# A nanobody interface on Bacillota ribonuclease 3

## The starting design

The starting design is a 113-residue nanobody (VHH) set against a mostly helical surface of ribonuclease 3 from Bacillota, an enzyme that cleaves double-stranded RNA. The target sequence may cover only one domain.

Target: MRLKGGQFKLSCKEAVELLEALGWPVQNEALYQEALTHSSYAYEQESLGSNERLEFLGDAVLELVISEYFFKAFLHDSEGKLSLMRHNVVNEKSLAQIAREINLGTYLKLGKGEMQSGGAEKSSVLADALEALIGALFLDLGYQAASSLIIALFKPILAAVERGDIPLLDYKTMLQETCQSRIGKNPVYRITAEFGPPHDKTFQAVVKLDNKVIGTGMGKSKKDAEQSAAQAAWESLEF

Starting nanobody: DVQLQASGGGSVQAGGSLRLSCVASQNISNAITLGWYRQVPGSQRERVALIMGDYIDYAGSVEGRFTISRDNAKNSIYLQMNNLKPEDSAVYYCRAYSGKEYWGQGTQVTVSS

Here is the predicted structure of the unmutated complex.
């Protein structure tokens, strides 16, 4: 007899099966069961154990691991370039791609509505679950083991970024998209100063939001100065 | 599909050594997990060693005696088995995982006392 009370789909694989498929060493299985429990399922079961807190932790762990990797791999690149490379790795599209590669959706516990709307295939759901797994991995095994396993899992995307196959986003574009999505407004740039002889000028730019300066930058062209200002704004804004 | 061909098994006296090899039909450099498993008839298959990136893990029963390695240029996985014991007698299987699971056909290791 199958479970009654609305459990009509039994194709959801157990967390232990994922861990065995990956070959991950496991000390506390409950962490991974929680990581694979979407809030929609927890809500329908009136449970307090969903993956949102693990996702929160996992986001920080992933960012640190990838930052450390690039810091060590690209000794001569600027902080700005390292940040762009990290952004090309640590994003919803990349996380969802990795999640699909390991068939993560087949292990997710989703509520009926979320499952019927294709939640197991949604990029946001998959990315969040992968971050939650990373949080669980960190809590279970500590940083060194988690770091090694994360780098192995992300190897194809890391290799692509290292080869230059993934276009780097620029800070002006990133700032504009963020400002538009959060407050519905566009940043405005202004060149505020120029220095040096005509063939070797340095420019100073500001970027404003609602007529308030949110970043200042310098560059050898007006475009470079504006990108530098956008970078300063991006790095200082709390969204 | 990836095909895995395991070899290097045989009979050896306790305390002896063997080196298992597993050659893949396709590039394994991007495999998520590579490993060796073993099975005694009537028992479940157990993991002996794994590689996931730079992370390597061994079963407690073989730690310090077995060494897993890989050679991506040769699409090969190895298991160096030293100080063999009768308890190590089993069929040894290599495994590769890349979202789908691939197994070698197995190679017999027999350790006599």
């Amino acid at each position: 007899m199958r479970l009654k009370g609305g459990q009509f789909k039994l194709s959801c694989k157990e967390a232990v099966e994922l861990l065995e498929a990956l070959g991950w060493p496991v000390q506390n299985e409950a962490l991974y069961q929680e990581a694979l429990t979407h809030s929609s399922y927890a809500y329908e079961q009136e449970s307090l154990g969903s993956n949102e807190r693990l996702e929160f932790l996992g986001d920080a762990v992933l960012e640190l691991v990838i930052s450390e990797y690039f810091f060590k791999a690209f000794l001569h690149d600027s902080e700005g370039k390292l940040s762009l490379m990290r952004h090309n790795v640590v994003n919803e599209k990349s996380l969802a791609q990795i999640a699909r590669e390991i068939n993560l959706g087949t292990y997710l516990k989703l509520g009926k509505g979320e499952m019927q709307s294709g939640g197991a295939e949604k990029s946001s759901v998959l990315a969040d679950a992968l971050e939650a797994l990373i949080g669980a991995l960190f809590l279970d095994l500590g940083y060194q083991a988690a770091s090694s396993l994360i780098i192995a899992l992300f190897k194809p995307i890391l290799a692509a970024v290292e080869r230059g196959d993934i276009p780097l986003l620029d800070y002006k574009t990133m700032l504009q998209e963020t400002c538009q999505s959060r407050i519905g407004k566009n940043p405005v740039y202004r060149i505020t100063a120029e220095f040096g002889p005509p063939h070797d000028k340095t420019f100073q730019a500001v970027v404003k939001l609602d007529n308030k300066v949110i970043g200042t930058g310098m560059g050898k062209s007006k475009k470079d100065a504006e990108q530098s200002a956008a970078q300063a704004a991006w790095e200082s804004l709390e969204f | 599909d990836v095909q895995l061909q395991a070899s290097g098994g045989g009979s050896v006296q306790a305390g002896g050594s063997l080196r298992l090899s597993c050659v893949a039909s396709q590039n394994i450099s991007n495999a998520i997990t590579l490993g060796w498993y073993r099975q005694v008839p009537g028992s479940q298959r157990e993991r002996v060693a794994l590689i996931m990136g730079d992370y390597i893990d061994y079963a407690g029963s073989v730690e310090g005696r077995f060494t897993i390695s890989r050679d991506n240029a040769k699409n090969s996985i190895y298991l160096q088995m030293n100080n063999l014991k009768p308890e190590d007698s089993a069929v040894y299987y290599c495994r590769a995982y890349s979202g789908k699971e691939y197994w070698g056909q197995g190679t017999q290791v027999t350790v006599s006392s």

Residues are numbered sequentially along each chain, without an antibody numbering scheme. All structures, and all gains, losses and ties described here, are estimates from computation and have not been measured.

The nanobody grips a helix end and the following loop on the target. Its R95 (CDR3), T33 (CDR1) and R47 (framework) form hydrogen bonds to the backbone of target A21, L22 and G23, respectively. CDR2 covers target W24, P25 and the helical face from A145 to A152, while the CDR3 backbone reaches target N103.

Every change is made in the nanobody. Each variant is built on, and compared with, the best design so far, called the reference.

## Around the target's A21–G23 segment

The first variant is T33S/M52Y. Besides its hydrogen bond, T33 packs against target L22, and M52 lies on target W24, L149 and A152. The pair underperforms the reference in silico by a wide margin and yields no reliable binding pose. Serine gives up a methyl group and tyrosine brings a rigid ring into a site shaped around methionine, so lost packing or crowding could be responsible.

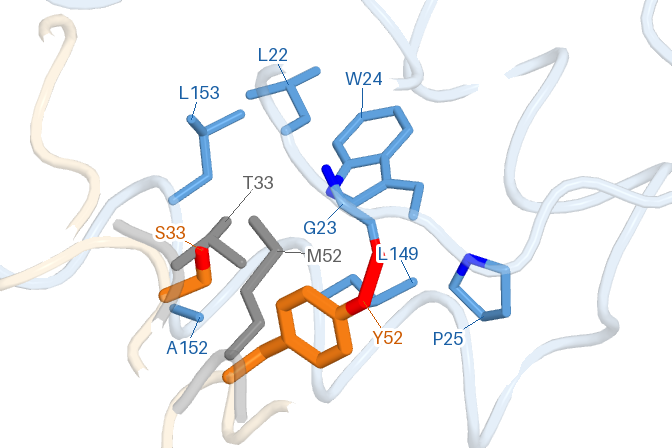
T33S/M52Y near target L22, W24, L149 and A152, with old side chains in gray, new ones in orange and target residues in blue. In every panel, a dashed line is a polar contact in that particular model; the discussion ignores those that don't recur across predictions.

S98D/G99A alters CDR3, where S98 only grazes target E101 and the G99 backbone hydrogen-bonds to target N103. This variant underperforms badly, and its placement on the target is uncertain. An aspartate beside E101 may be repelled, although the two changes cannot be judged separately.

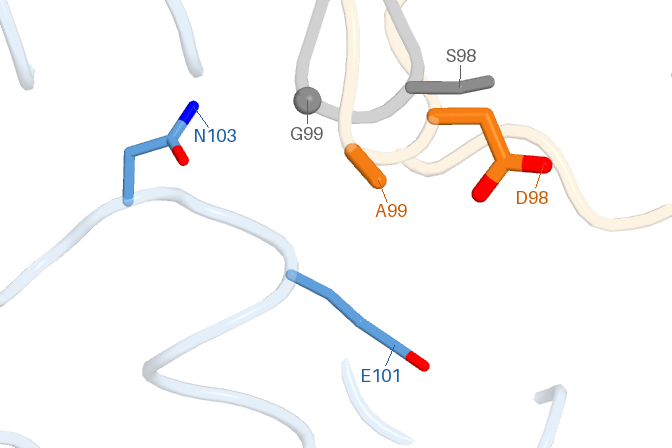
S98D/G99A with target E101 and N103.

Y97R replaces a CDR3 ring that rests on target A21 and L22. The result falls far below the reference in silico, with no dependable pose. These target side chains are nonpolar and probably offer little compensation for burying a charge.

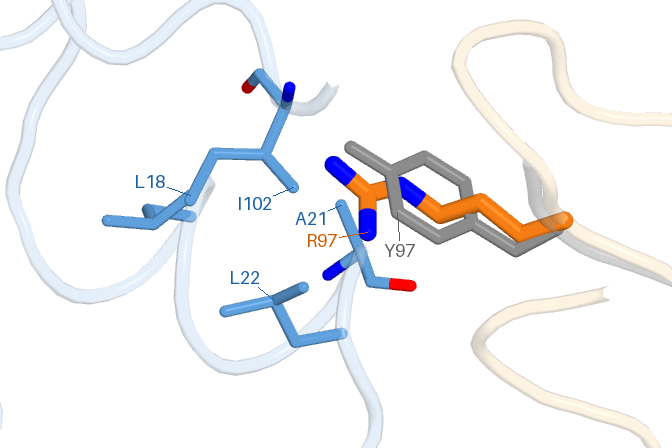
Y97R, laid onto the earlier design's pose, with target L18, A21, L22 and I102.

In CDR1, I32 packs against target L153, and I32L moves the branch point of its side chain. The variant underperforms, though less severely than the preceding ones, and its pose is unresolved. Since the two residues are similarly hydrophobic, shape seems to matter here.

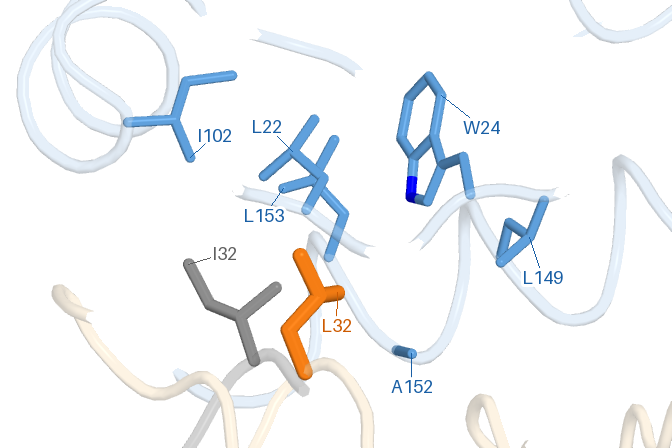
I32L with target L22, W24, L149, A152 and L153.

Y97K puts lysine in place of the tyrosine lying over target A21 and L22. It underperforms heavily and cannot be placed with confidence. As with arginine, a flexible, charged chain appears a poor substitute for a flat ring on this patch.

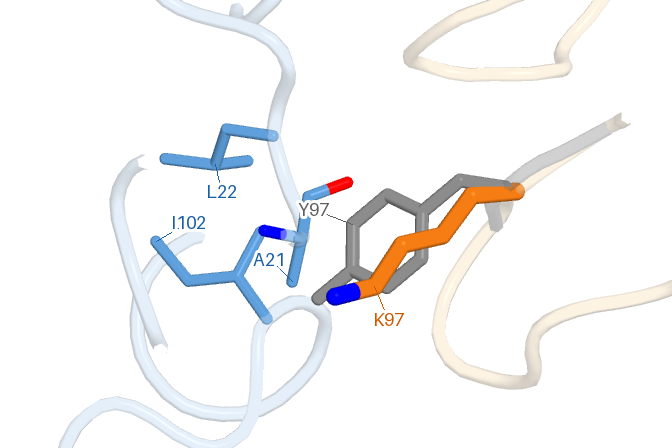
Y97K, laid onto the earlier design's pose, with target A21, L22 and I102.

L50F/Y97F removes the hydroxyl from that same tyrosine and enlarges L50, a CDR2 residue touching target G23. Together the changes underperform by a large margin, again without a settled pose. Phenylalanine at 50 may crowd the target loop, or the hydroxyl at 97 may matter in a way its contacts do not reveal.

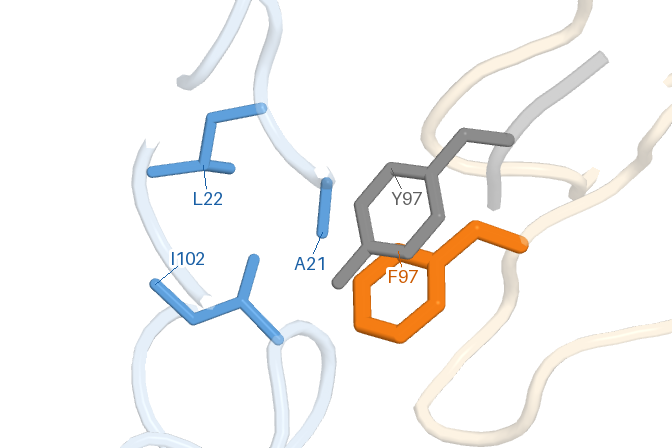
The Y97F change with target A21, L22 and I102.

## The aromatic contact in CDR2 and the tip of CDR3

Y55F removes the hydroxyl from a CDR2 tyrosine that spans target P25, A145, S148 and L149. In silico it performs on a par with the reference, which is retained. The phenylalanine still packs on P25 and L149 but no longer on A145 or S148, suggesting that the ring contributes more than the hydroxyl.

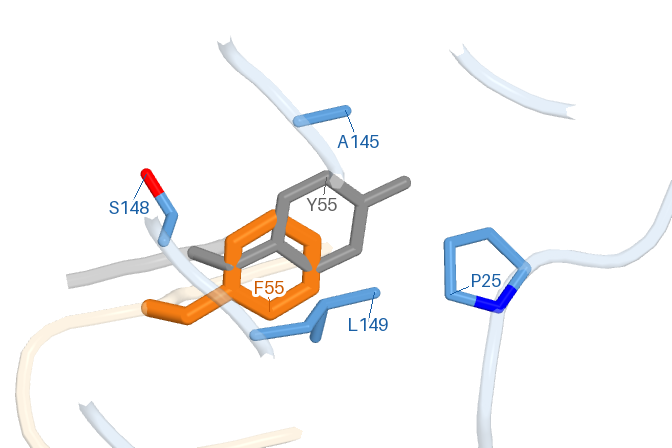
Y55F with target P25, A145, S148 and L149.

Y55Q exchanges the same ring, between target P25 and the A145–L149 stretch, for an amide. This variant greatly underperforms, and no convincing pose emerges. Taken with Y55F, the result implies a need for a broad, nonpolar surface at this position.

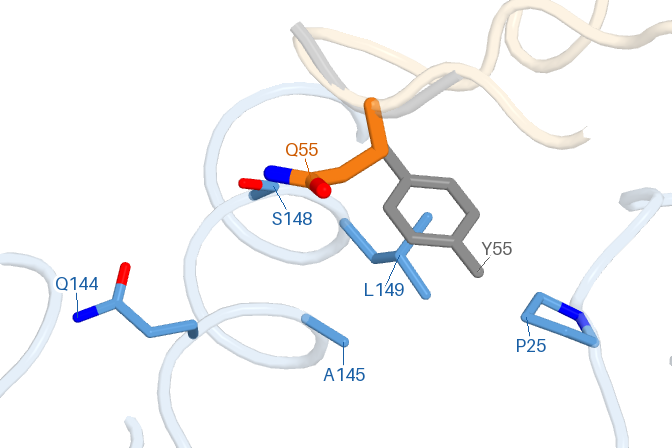
Y55Q, laid onto the earlier design's pose, with target P25, Q144, A145, S148 and L149.

G99F adds a large side chain where glycine meets target N103 only through its backbone. It outperforms the starting design in silico and becomes the reference. F99 packs on target E101 and I102 in place of the hydrogen bond. Elsewhere, nanobody N30 gains contact with target K155 and I32 with target A152, while Y55 leaves target L149. The ring probably covers nonpolar surface that glycine leaves open, and it shows that glycine is not required here.

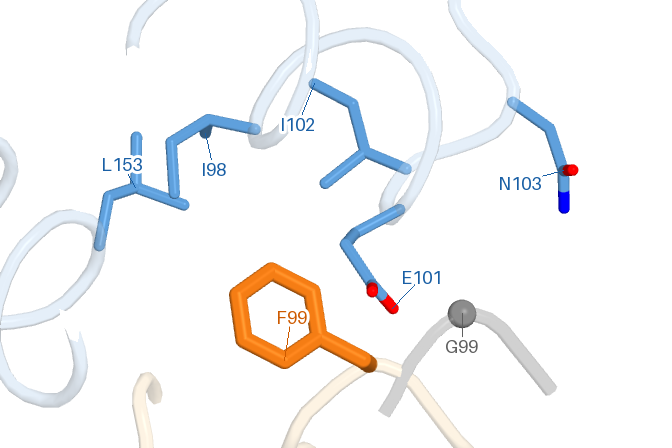
G99F with target I98, E101, I102, N103 and L153.

## The CDR2 turn and CDR1

G53S, made on the G99F design, changes a CDR2 glycine with no consistent target contact. It underperforms the reference by a wide margin. The serine only brushes target S148 and I151, which does not explain so large a loss. The turn may need a backbone conformation that glycine adopts most easily.

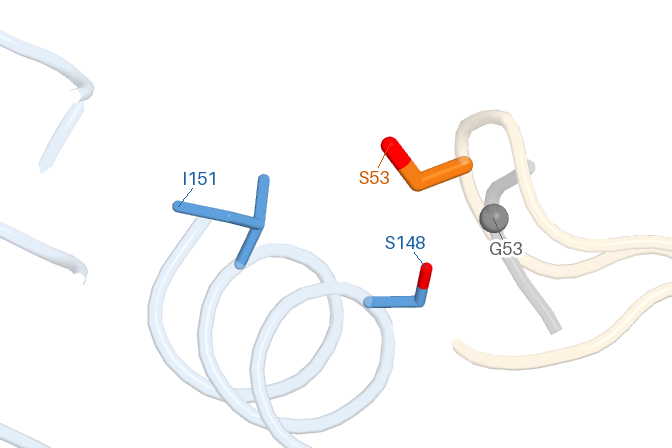
G53S with target S148 and I151.

T33Y replaces the threonine that hydrogen-bonds to the backbone of target L22. A large loss follows in silico, along with any trustworthy pose. Tyrosine is probably too long to fit against the target backbone, and its hydroxyl would lie far from that of threonine.

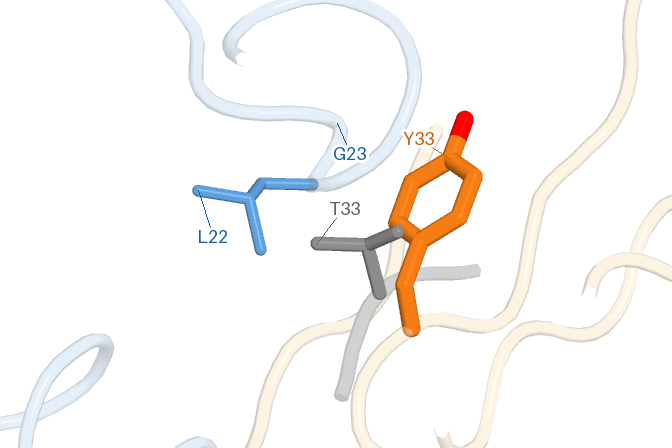
T33Y with target L22 and G23.

S29D introduces a negative charge in CDR1, where serine makes only glancing contact with target K155. The variant outperforms the reference and replaces it, so the design now carries S29D/G99F. D29 forms a hydrogen bond to K155 through its own backbone. Attraction between aspartate and lysine may also help, but no salt bridge is seen.

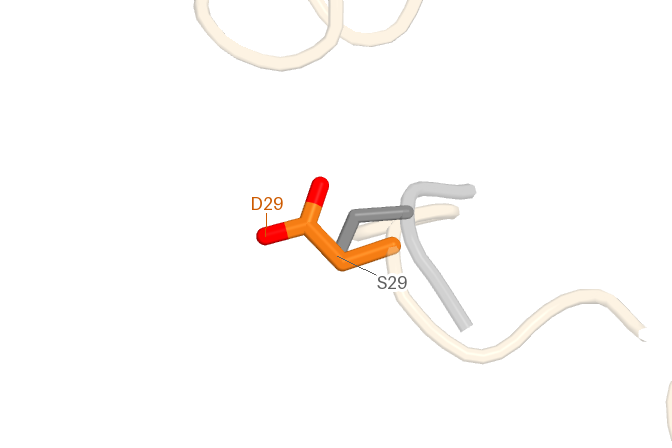
S29D, with no target residue close enough to be drawn.

## CDR2 beside target W24 and P25

M52N/Y55M alters both sides of the CDR2 turn. In the current reference, M52 packs on target A145 and L149, while Y55 touches target A145 and hydrogen-bonds through its backbone to target S148. The combination underperforms sharply and has no well-defined pose. A polar amide in a nonpolar site and the loss of the ring are both plausible causes.

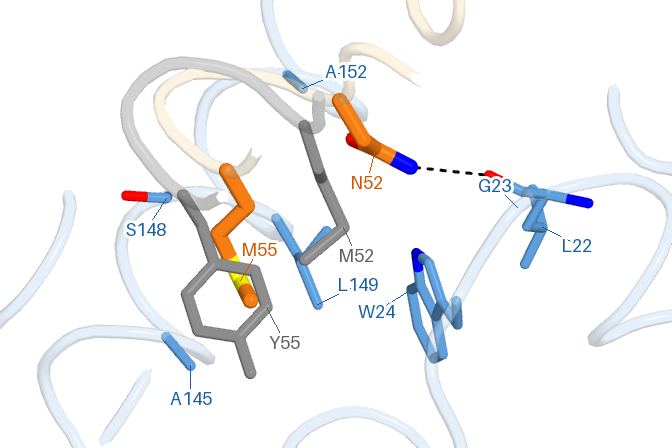
M52N/Y55M with target W24, A145, S148, L149 and A152.

M52V shortens the methionine that contacts target A145 and L149 while keeping it nonpolar. This variant outperforms the reference in silico, and the change is carried forward. V52 packs on target W24, S148 and L149, and nanobody Y55 also gains contact with W24. A compact side chain may let CDR2 settle closer to the tryptophan. A preference for small, nonpolar residues would also fit the earlier tyrosine and asparagine variants, though each carries a second change.

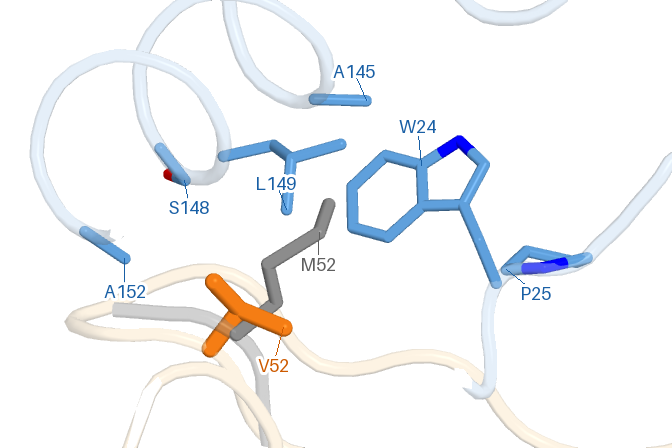
M52V with target W24, P25, A145, S148, L149 and A152.

L50A/D57S trims two CDR2 side chains: L50, now lying on target W24 and P25, and D57, which touches P25. The pair outperforms the reference and is adopted. A50 just reaches target G23, and S57 keeps the P25 contact. Nanobody R47 moves off P25 to pack on G23 and hydrogen-bond to the backbone of W24. In CDR1, N30 regains contact with target K155 while D29 loses its hydrogen bond. Less bulk may give R47 better access to the target loop, but neither change can be credited alone.

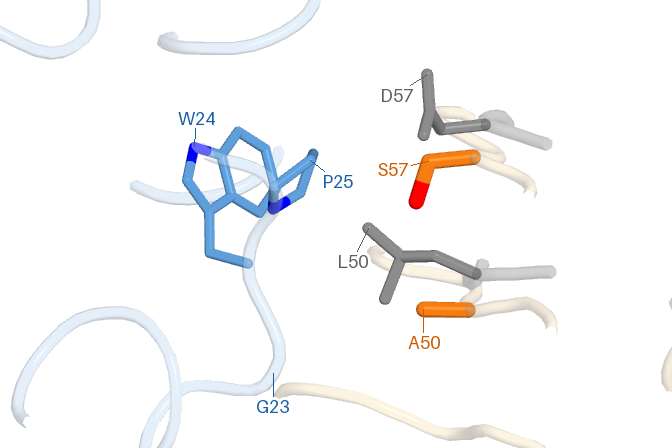
L50A/D57S with target G23, W24 and P25.

## The resulting interface

The best design overall carries S29D/L50A/M52V/D57S/G99F. It far outperforms the starting design in silico, and its interface is predicted with confidence.

Final nanobody: DVQLQASGGGSVQAGGSLRLSCVASQNIDNAITLGWYRQVPGSQRERVAAIVGDYISYAGSVEGRFTISRDNAKNSIYLQMNNLKPEDSAVYYCRAYSFKEYWGQGTQVTVSS

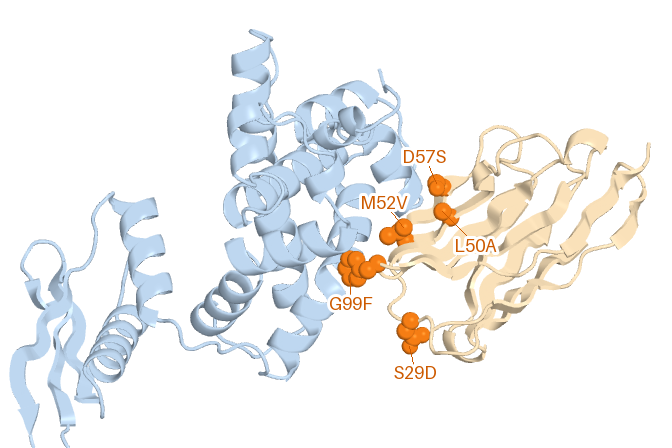
The final complex, with the target in pale blue, the nanobody in pale orange and side chains that differ from the start as orange spheres.

The predictions favor a binder that hydrogen-bonds to the exposed target backbone and covers the nonpolar surface on either side. Nanobody R95, T33 and R47 supply those bonds, to target A21, L22 and W24, although neither arginine is varied here.

For packing, the models favor tyrosine at 97 over target L22, isoleucine at 32 against target A152 and L153, and phenylalanine at 99 on target E101, I102 and L153. Around target W24 they favor a compact hydrophobic residue at 52 and an aromatic ring at 55, with tyrosine and phenylalanine about equal in the starting design. Small residues at 50 and 57 are favored as a pair, as are glycine in the turn at 53 and aspartate at 29, near target K155.

The predictions argue against a positive charge at 97, a bulky ring at 33, glutamine at 55, serine at 53 and even the conservative exchange to leucine at 32. An acidic residue at 98 and large rings at 50 or 52 are also suspect, though these appear only alongside other changes.